The target is an ATPase from Bacteroidota, possibly a single domain of it.

Target sequence: MSNTPLLFERTFNAPAAKVWQAITDHRQMKEWYFDLEDFKPEVGFFFEFSAGADDKQYVHLCEVTEVEPGKKLTYSWKYQGFPGESFVTFELFPDGDKTRLVLTHRGLESFPSRDDKNFGIESFTAGWTQIIGTNLKQFLEK

Starting minibinder sequence: MSEYERLAKEFVELGLDEDQAAQVIQKIAKKKGLSNGGLMYYSGDIYVPYYKMKKEKEAKNGKHHQ

Co-folded model of the target and the binder:
Amino acid sequence: MSNTPLLFERTFNAPAAKVWQAITDHRQMKEWYFDLEDFKPEVGFFFEFSAGADDKQYVHLCEVTEVEPGKKLTYSWKYQGFPGESFVTFELFPDGDKTRLVLTHRGLESFPSRDDKNFGIESFTAGWTQIIGTNLKQFLEK
Amino acid sequence: MSEYERLAKEFVELGLDEDQAAQVIQKIAKKKGLSNGGLMYYSGDIYVPYYKMKKEKEAKNGKHHQ
């Protein structure tokens, strides 16, 4: 039995090159995403960051696993101290002066969601809605 | 009832869609001083009951009126 990946899609009023820079330039990501020390869209590039609320902080451990420059970016996504591994893929589809972004988050079933609701698919859906659906949109379309 | 559930109920009663709710949540999080990462996790505490209450309201109303 396989699980269906989480799929999230938004169209932005921005060209694909601008969207690509927003998701790969760590200085831009600081404005809408996470505050990374560095980022390079290169297979094998490792990065980590802490994020959380309500006195819980999660150390995210990520590694870039797939890159098609300007088109596709995949990185693994796991948590220090917890079992499981997932993968986040951004795909960009130019549409004139707009861009359709498709985010796929697969492997979420590997996380211990029985023990922590933050590992449940509903929480990931809410998080991506907030960050991609509002923060990235505002960043790109200001 | 938790503050999270109270907000979710109010969003459903006002008929806010996901984007409208997210804008309100962002404003609240900004007043709390949350980082974007904190906002991501904070929003889950509101959206989870919001989705449940919205689905329950839609099921209760059953049929389209148009």

Every structure and binding outcome described here is computed rather than measured.

In the binder's third helix, M40 lies against target F34, G127, W128 and I131, while D45 pairs with target K117 near target D54. What do M40R and D45E do together?

Prediction: The variant underperforms badly in silico against the starting design, which remains the reference. No reliable binding pose emerges. Placing arginine's charge in a nonpolar pocket is a plausible cause, though the substitutions are not separated here.

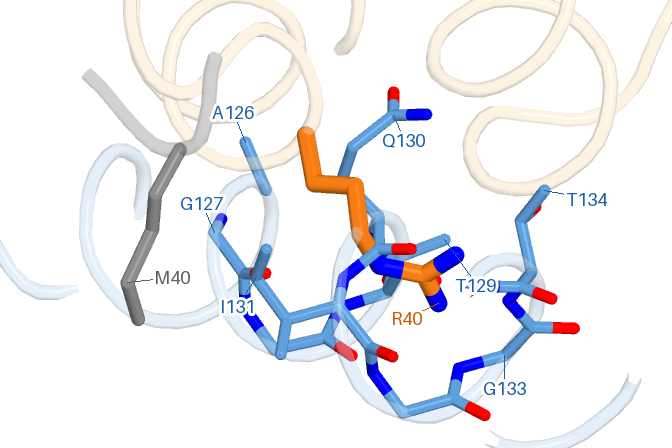
M40R overlaid on the reference pose near target G127, W128 and I131, with the old side chain gray, the new one orange and target residues blue. The close-ups each come from a single predicted structure, whose polar contacts are dashed; the discussion ignores those that don't recur across predictions.

In the binder's second helix, A22 makes a backbone hydrogen bond to target Q130, and Q26 hydrogen-bonds to target N135 and Q138. How does A22S with Q26E fare?

Prediction: The pair is strongly disfavored by the calculation, and the binder's placement becomes uncertain. Glutamate cannot donate hydrogen bonds as glutamine does, and serine suits helices less than alanine; either could contribute.

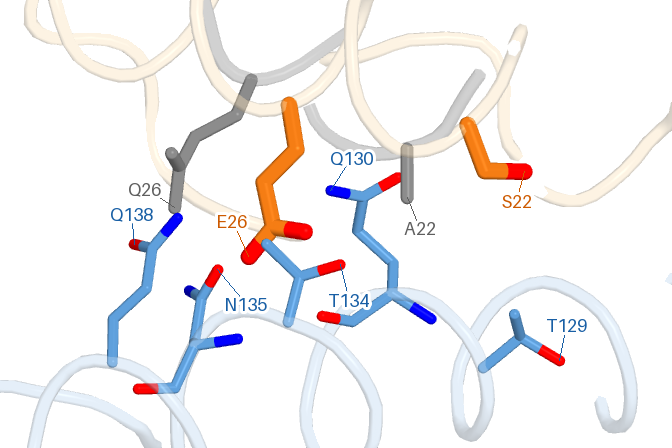
A22S and Q26E overlaid on the reference pose near target Q130, N135 and Q138.

What happens with M40W alone, where methionine meets target F34, G127, W128 and I131?

Prediction: This is a far poorer predicted binder, with no dependable pose. Tryptophan is hydrophobic, but its rigid rings may not fit with the surrounding residues as they stand.

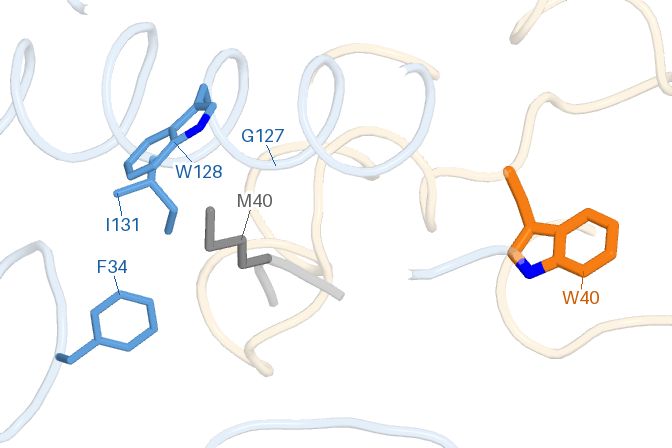
M40W overlaid on the reference pose among target F34, G127, W128 and I131.

Binder S43, a helical turn from M40, rests against target Q130. What if M40W is combined with S43A?

Prediction: The pair is predicted to boost binding greatly and becomes the reference. W40 keeps methionine's partners and also reaches target W77 and F124. A43 still touches target Q130, now joined by binder I25. Binder N36 loses contact with target W32, and binder Y41 loses its hydrogen bond to target Y79. Since M40W alone does poorly, tryptophan appears to fill the pocket productively only with the smaller, less polar alanine nearby. S43A alone is untested.

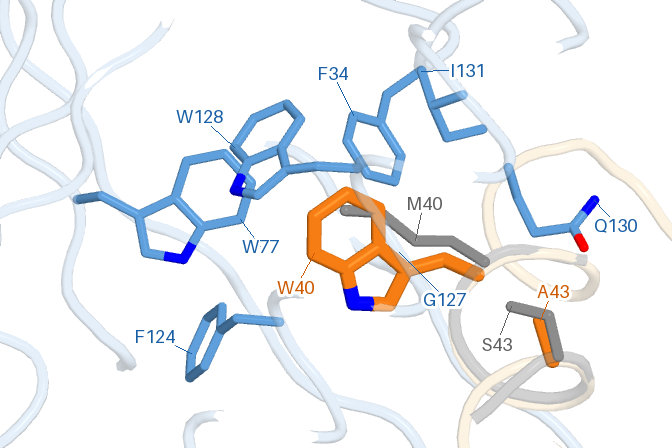
M40W and S43A with target F34, W77, F124, W128 and Q130.

In the binder's third helix, L39 leans on target Q130 and G44 grazes target A126. What follows from L39Y with G44E?

Prediction: The calculation heavily disfavors this variant and cannot place it reliably. Both substitutions add bulk, which may hold the helix away from the target.

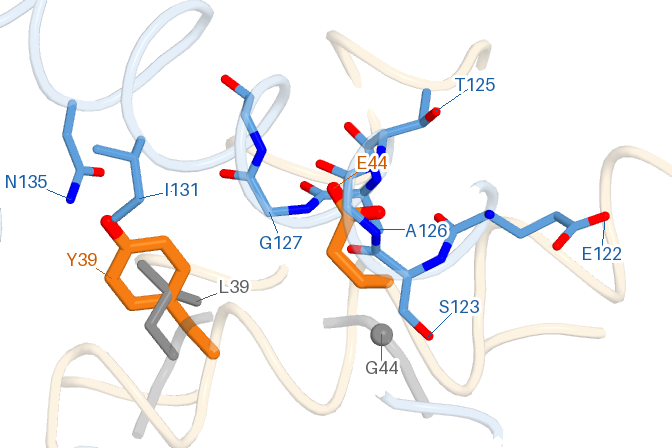
L39Y and G44E overlaid on the reference pose near target S123, A126, G127 and I131.

Binder A43 sits against target Q130. How does A43K compare?

Prediction: It is expected to diminish binding sharply. No trustworthy pose is found, perhaps because a long, charged side chain cannot fit a space suited to a methyl group.

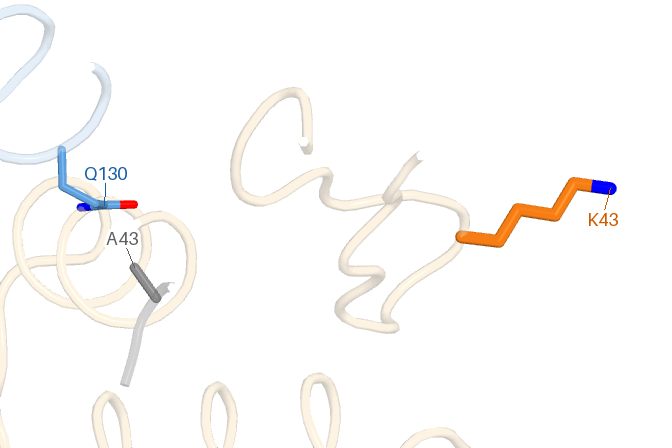
A43K overlaid on the reference pose beside target Q130.

Binder A43 touches target Q130, and Y47, a turn further along, covers target A126 and T129. What about A43L with Y47N?

Prediction: The variant underperforms by a wide margin in silico. L43 still meets target Q130, while N47 retains only target A126. Binder I25 leaves target Q130, although the binder's N36 and Y41 regain target W32 and Y79, respectively. Crowding by leucine or loss of the aromatic ring could be responsible.

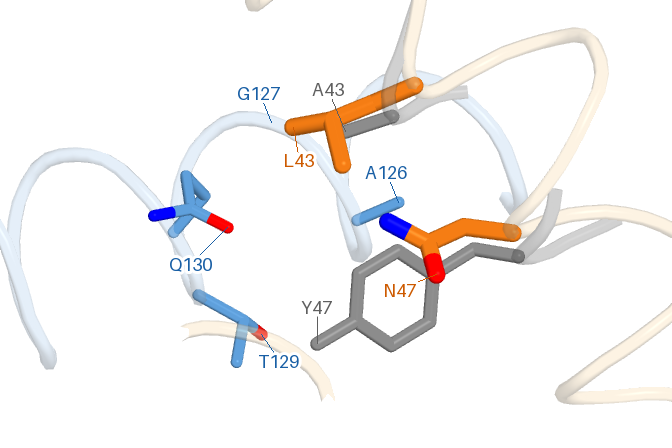
A43L and Y47N with target A126, G127, T129 and Q130.

K9, in the binder's first helix, has no lasting contact with the target. What does K9L do?

Prediction: Computed binding is essentially unchanged, and the reference keeps K9. L9 also stays clear of the target, which probably explains the indifference, though binder V48 loses its contact with target E122.

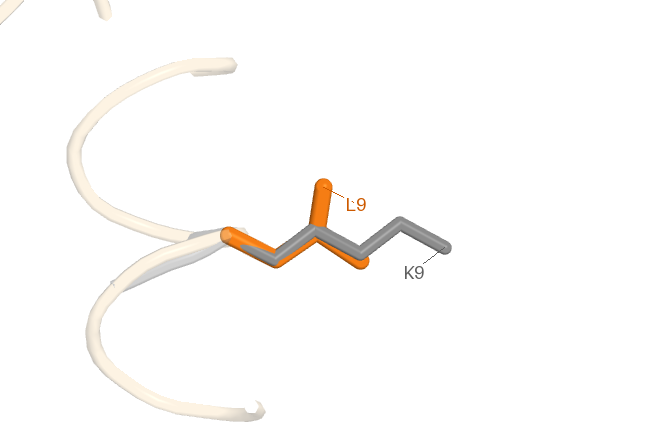
K9L, with no target residue near enough to be drawn.

G37, in the binder's third helix, only brushes target F34, A51 and G52. How does G37Y fare?

Prediction: It gives a much poorer predicted binder. Y37 presses against target F34 and A51, but binder W40 loses target W77, and binder Y41 loses both its packing and its hydrogen bond with target H60. The added ring seems to wedge these larger anchors out of position.

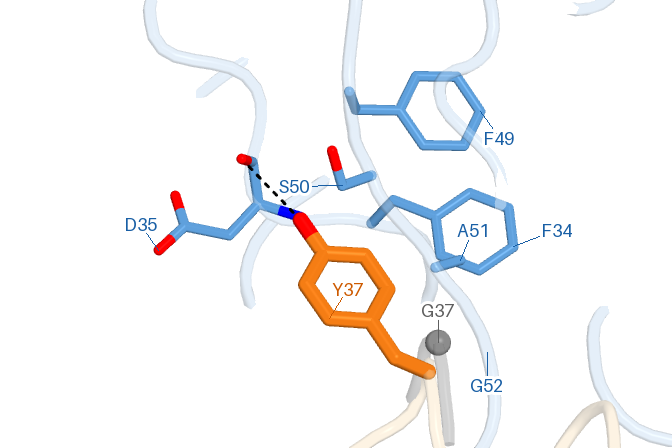
G37Y with target F34, A51 and G52.

Binder Y47 lies across target A126 and T129. What is the effect of Y47F, which removes its hydroxyl?

Prediction: The substitution is favored by the calculation and joins M40W and S43A in the reference. F47 keeps target A126 but no longer contacts target T129. A purely nonpolar ring may suit alanine's methyl group better, although the contacts alone do not explain the gain.

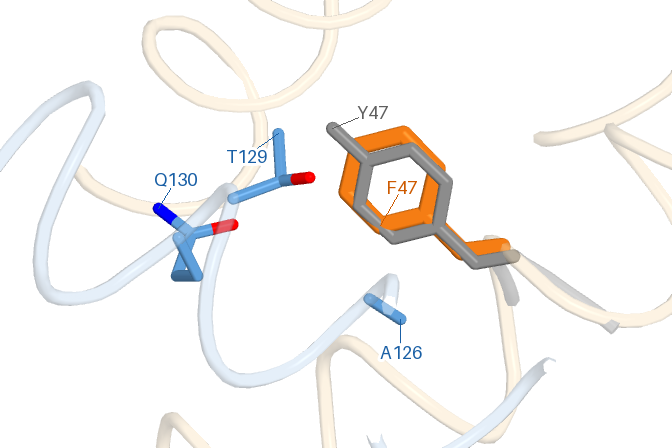
Y47F with target A126, T129 and Q130.

Binder L39 rests on target Q130. What comes of L39R?

Prediction: Modelled binding is greatly diminished, and the pose is unresolved. Arginine may bring charge into a partly buried site that a compact hydrophobic side chain suits, a reading also compatible with the variant containing L39Y.

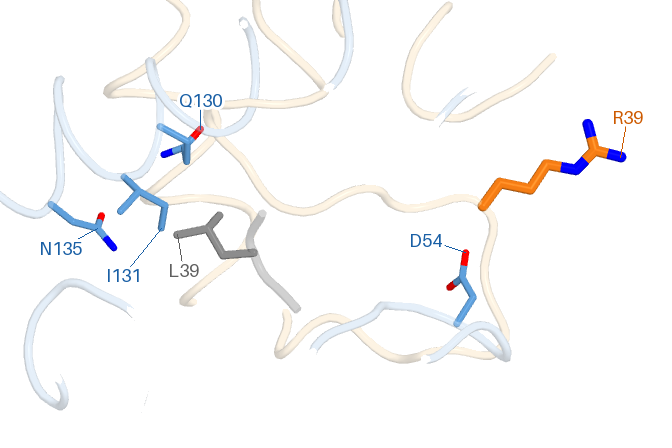
L39R overlaid on the reference pose near target Q130, I131 and N135.

E18, in the binder's second helix, makes only glancing contact with target T129. What does the charge reversal E18K do?

Prediction: It underperforms severely in silico, yielding no convincing pose. So slight a contact does not explain this; longer-range electrostatics or the binder's own fold may be involved.

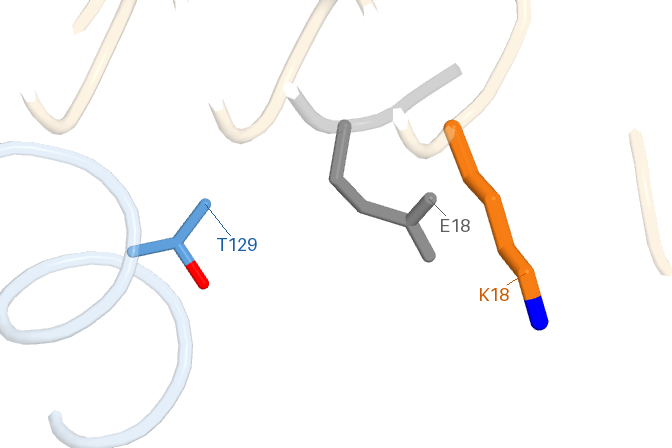
E18K overlaid on the reference pose near target T129.

Binder E18 skims target T129, while W40 nests among target F34, W77, F124, G127, W128 and I131. How does E18L with W40Y compare?

Prediction: The calculation strongly disfavors the pair. L18 still skims target T129, Y40 falls short of target W77 and F124, and binder A22 no longer packs against target Q130. An underfilled pocket is a likely cause, but removing E18 may also matter, as E18K suggests.

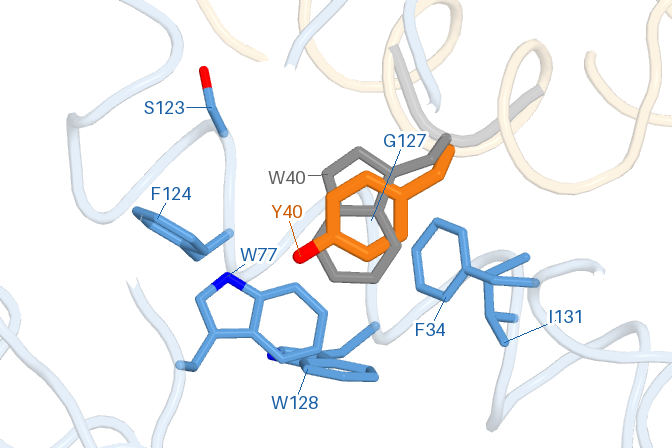
W40Y with target F34, W77, F124, W128 and I131.

Binder Y41 contacts target A51, G52, Y58, H60 and N118, hydrogen-bonding to the histidine. Binder D45 forms a salt bridge with target K117 near the like-charged target D54. What do Y41F and D45R do together?

Prediction: The variant is about level with the reference in silico and is not carried forward. F41 loses target H60 but gains target A53, and R45 pairs with target D55. Binder Y4 loses its hydrogen bond to target D54, and binder W40 loses target W77. Gains and losses may cancel.

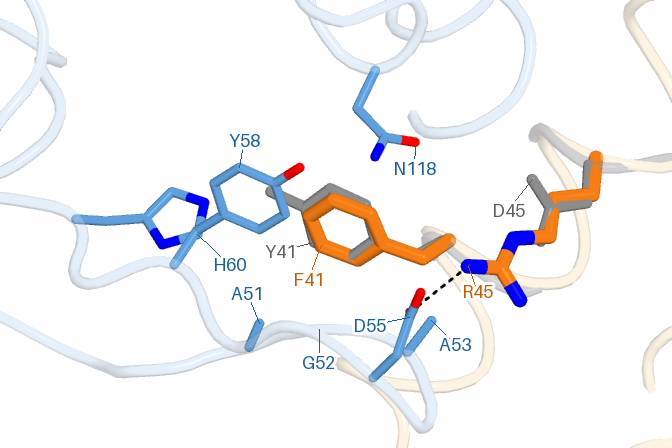
Y41F and D45R with target A53, D55, Y58 and H60.

Binder A22 nestles against target Q130 and makes a backbone hydrogen bond to it, while G44 lightly touches target A126. What about A22L with G44N?

Prediction: This is a far poorer predicted binder. L22 keeps alanine's interactions and adds target T129. N44 touches target S123 and hydrogen-bonds to the backbone of target S123 and G127, and binder N36 regains target W32. However, the salt bridge from binder D19 to target R10 breaks, and the binder's I25 and W40 lose target Q130 and W77, respectively. Added bulk at either site may shift the binder, costing more than the new contacts return.

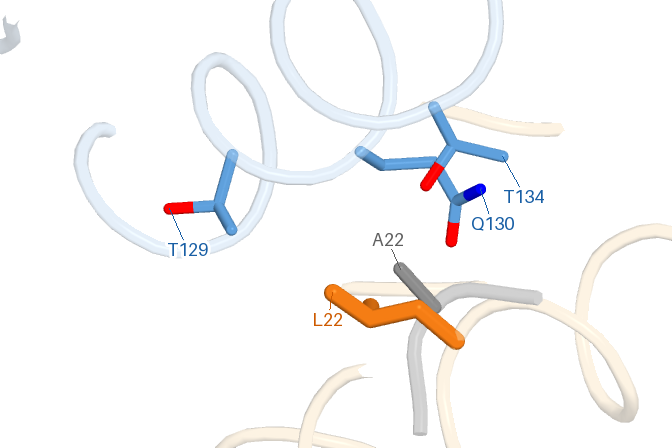
A22L with target T129, Q130 and T134.

Q23, in the binder's second helix, just reaches target T134. What happens with Q23N?

Prediction: Expected binding hardly moves, so Q23 stays. N23 grazes target T134 and Q138, and binder Q26 gains a hydrogen bond to target T134. Target D54 loses both its hydrogen bond with binder Y4 and its closeness to binder D45. These small exchanges plausibly balance.

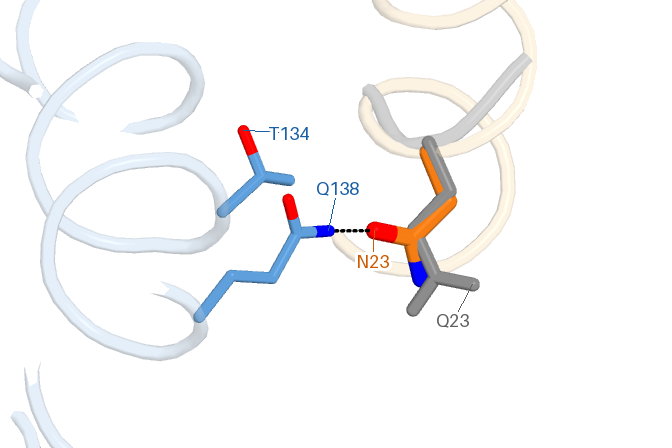
Q23N with target T134 and Q138.

Binder D45 is attracted to target K117 but also sits near target D54. How does D45E fare alone?

Prediction: The calculation has no clear preference, and the reference is retained. E45 makes no persistent target contact, so the lost attraction and the relieved repulsion may offset each other. This points to M40R as the likelier problem in the first variant, although the background differs.

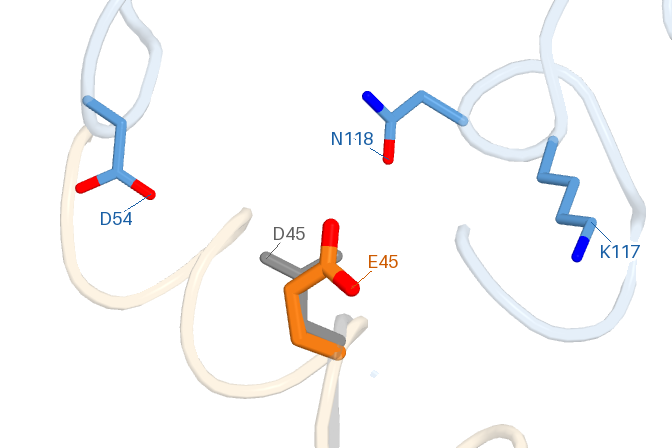
D45E with target D54, K117 and N118.

Y51, further along the binder's third helix, lies over target E122, T125 and A126. What does Y51M do?

Prediction: It is predicted to diminish binding. M51 has no stable hold on the target, although binder F47 picks up target T129. A broad ring probably covers this helical surface better than a flexible chain.

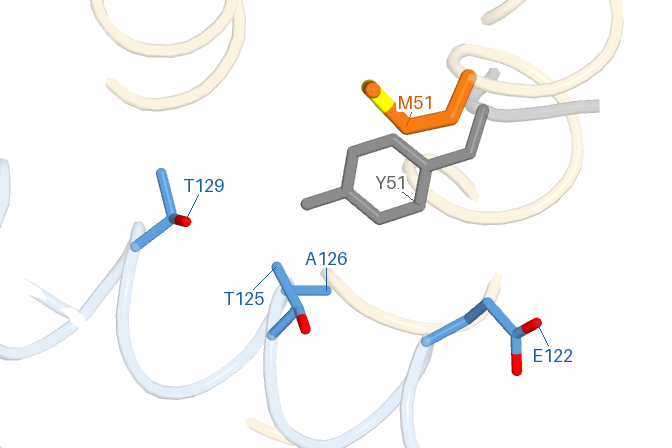
Y51M with target E122, T125, A126 and T129.

Binder A22 both touches target Q130 and makes a backbone hydrogen bond to it. How does A22K compare?

Prediction: It is heavily disfavored by the calculation, which finds no reliable pose. Lysine may be too long or too polar for this close approach. The variants containing A22S and A22L also fit a preference for alanine, though each carries another substitution.

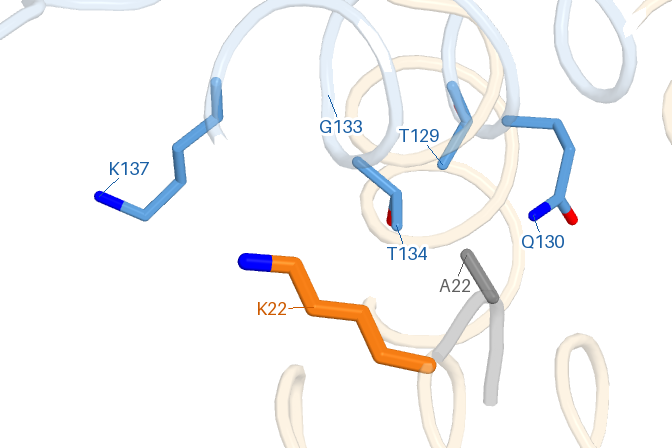
A22K overlaid on the reference pose near target Q130, T134 and K137.

The best design overall carries M40W, S43A and Y47F. It far outperforms the starting design in silico, and its interface is modelled with confidence.

Final sequence: MSEYERLAKEFVELGLDEDQAAQVIQKIAKKKGLSNGGLWYYAGDIFVPYYKMKKEKEAKNGKHHQ

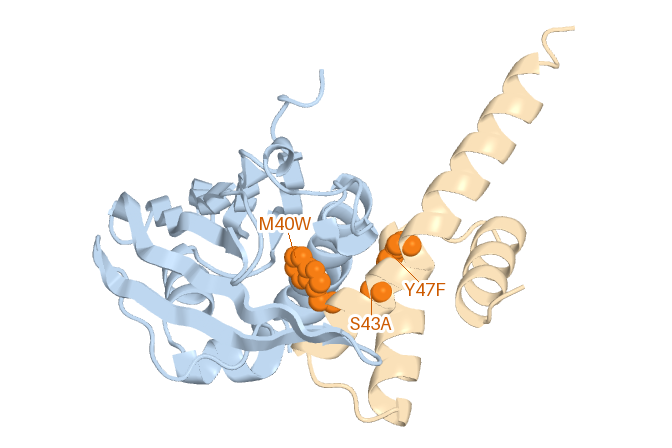
The whole final complex, with the target pale blue, the binder pale orange and the side chains that differ from the start as orange spheres.

Against this target, the predictions favor a binder helix with aromatic anchors and small residues between them. Binder position 40 does best as tryptophan, reaching target W77 and F124 in the nonpolar pocket, provided position 43 is alanine. Phenylalanine at binder position 47 and tyrosine at 51 cover the target helix around A126. An aromatic ring at binder position 41 meets target A51, G52 and Y58, with phenylalanine tolerated at least alongside D45R. Around target Q130, the favored design keeps the binder's nonpolar A22, I25 and L39. It also retains polar links from binder D19, Q26 and N36, whose individual worth is untested.

The predictions disfavor positive charge at binder positions 18, 22, 39 and 43, a large ring in place of binder G37, and the tested combinations that enlarge binder G44 or put arginine or tyrosine at position 40. Binder positions 9, 23 and 45 appear more forgiving. Extra contacts bring no predicted benefit in the variants where they come at the expense of the tryptophan's fit in its pocket.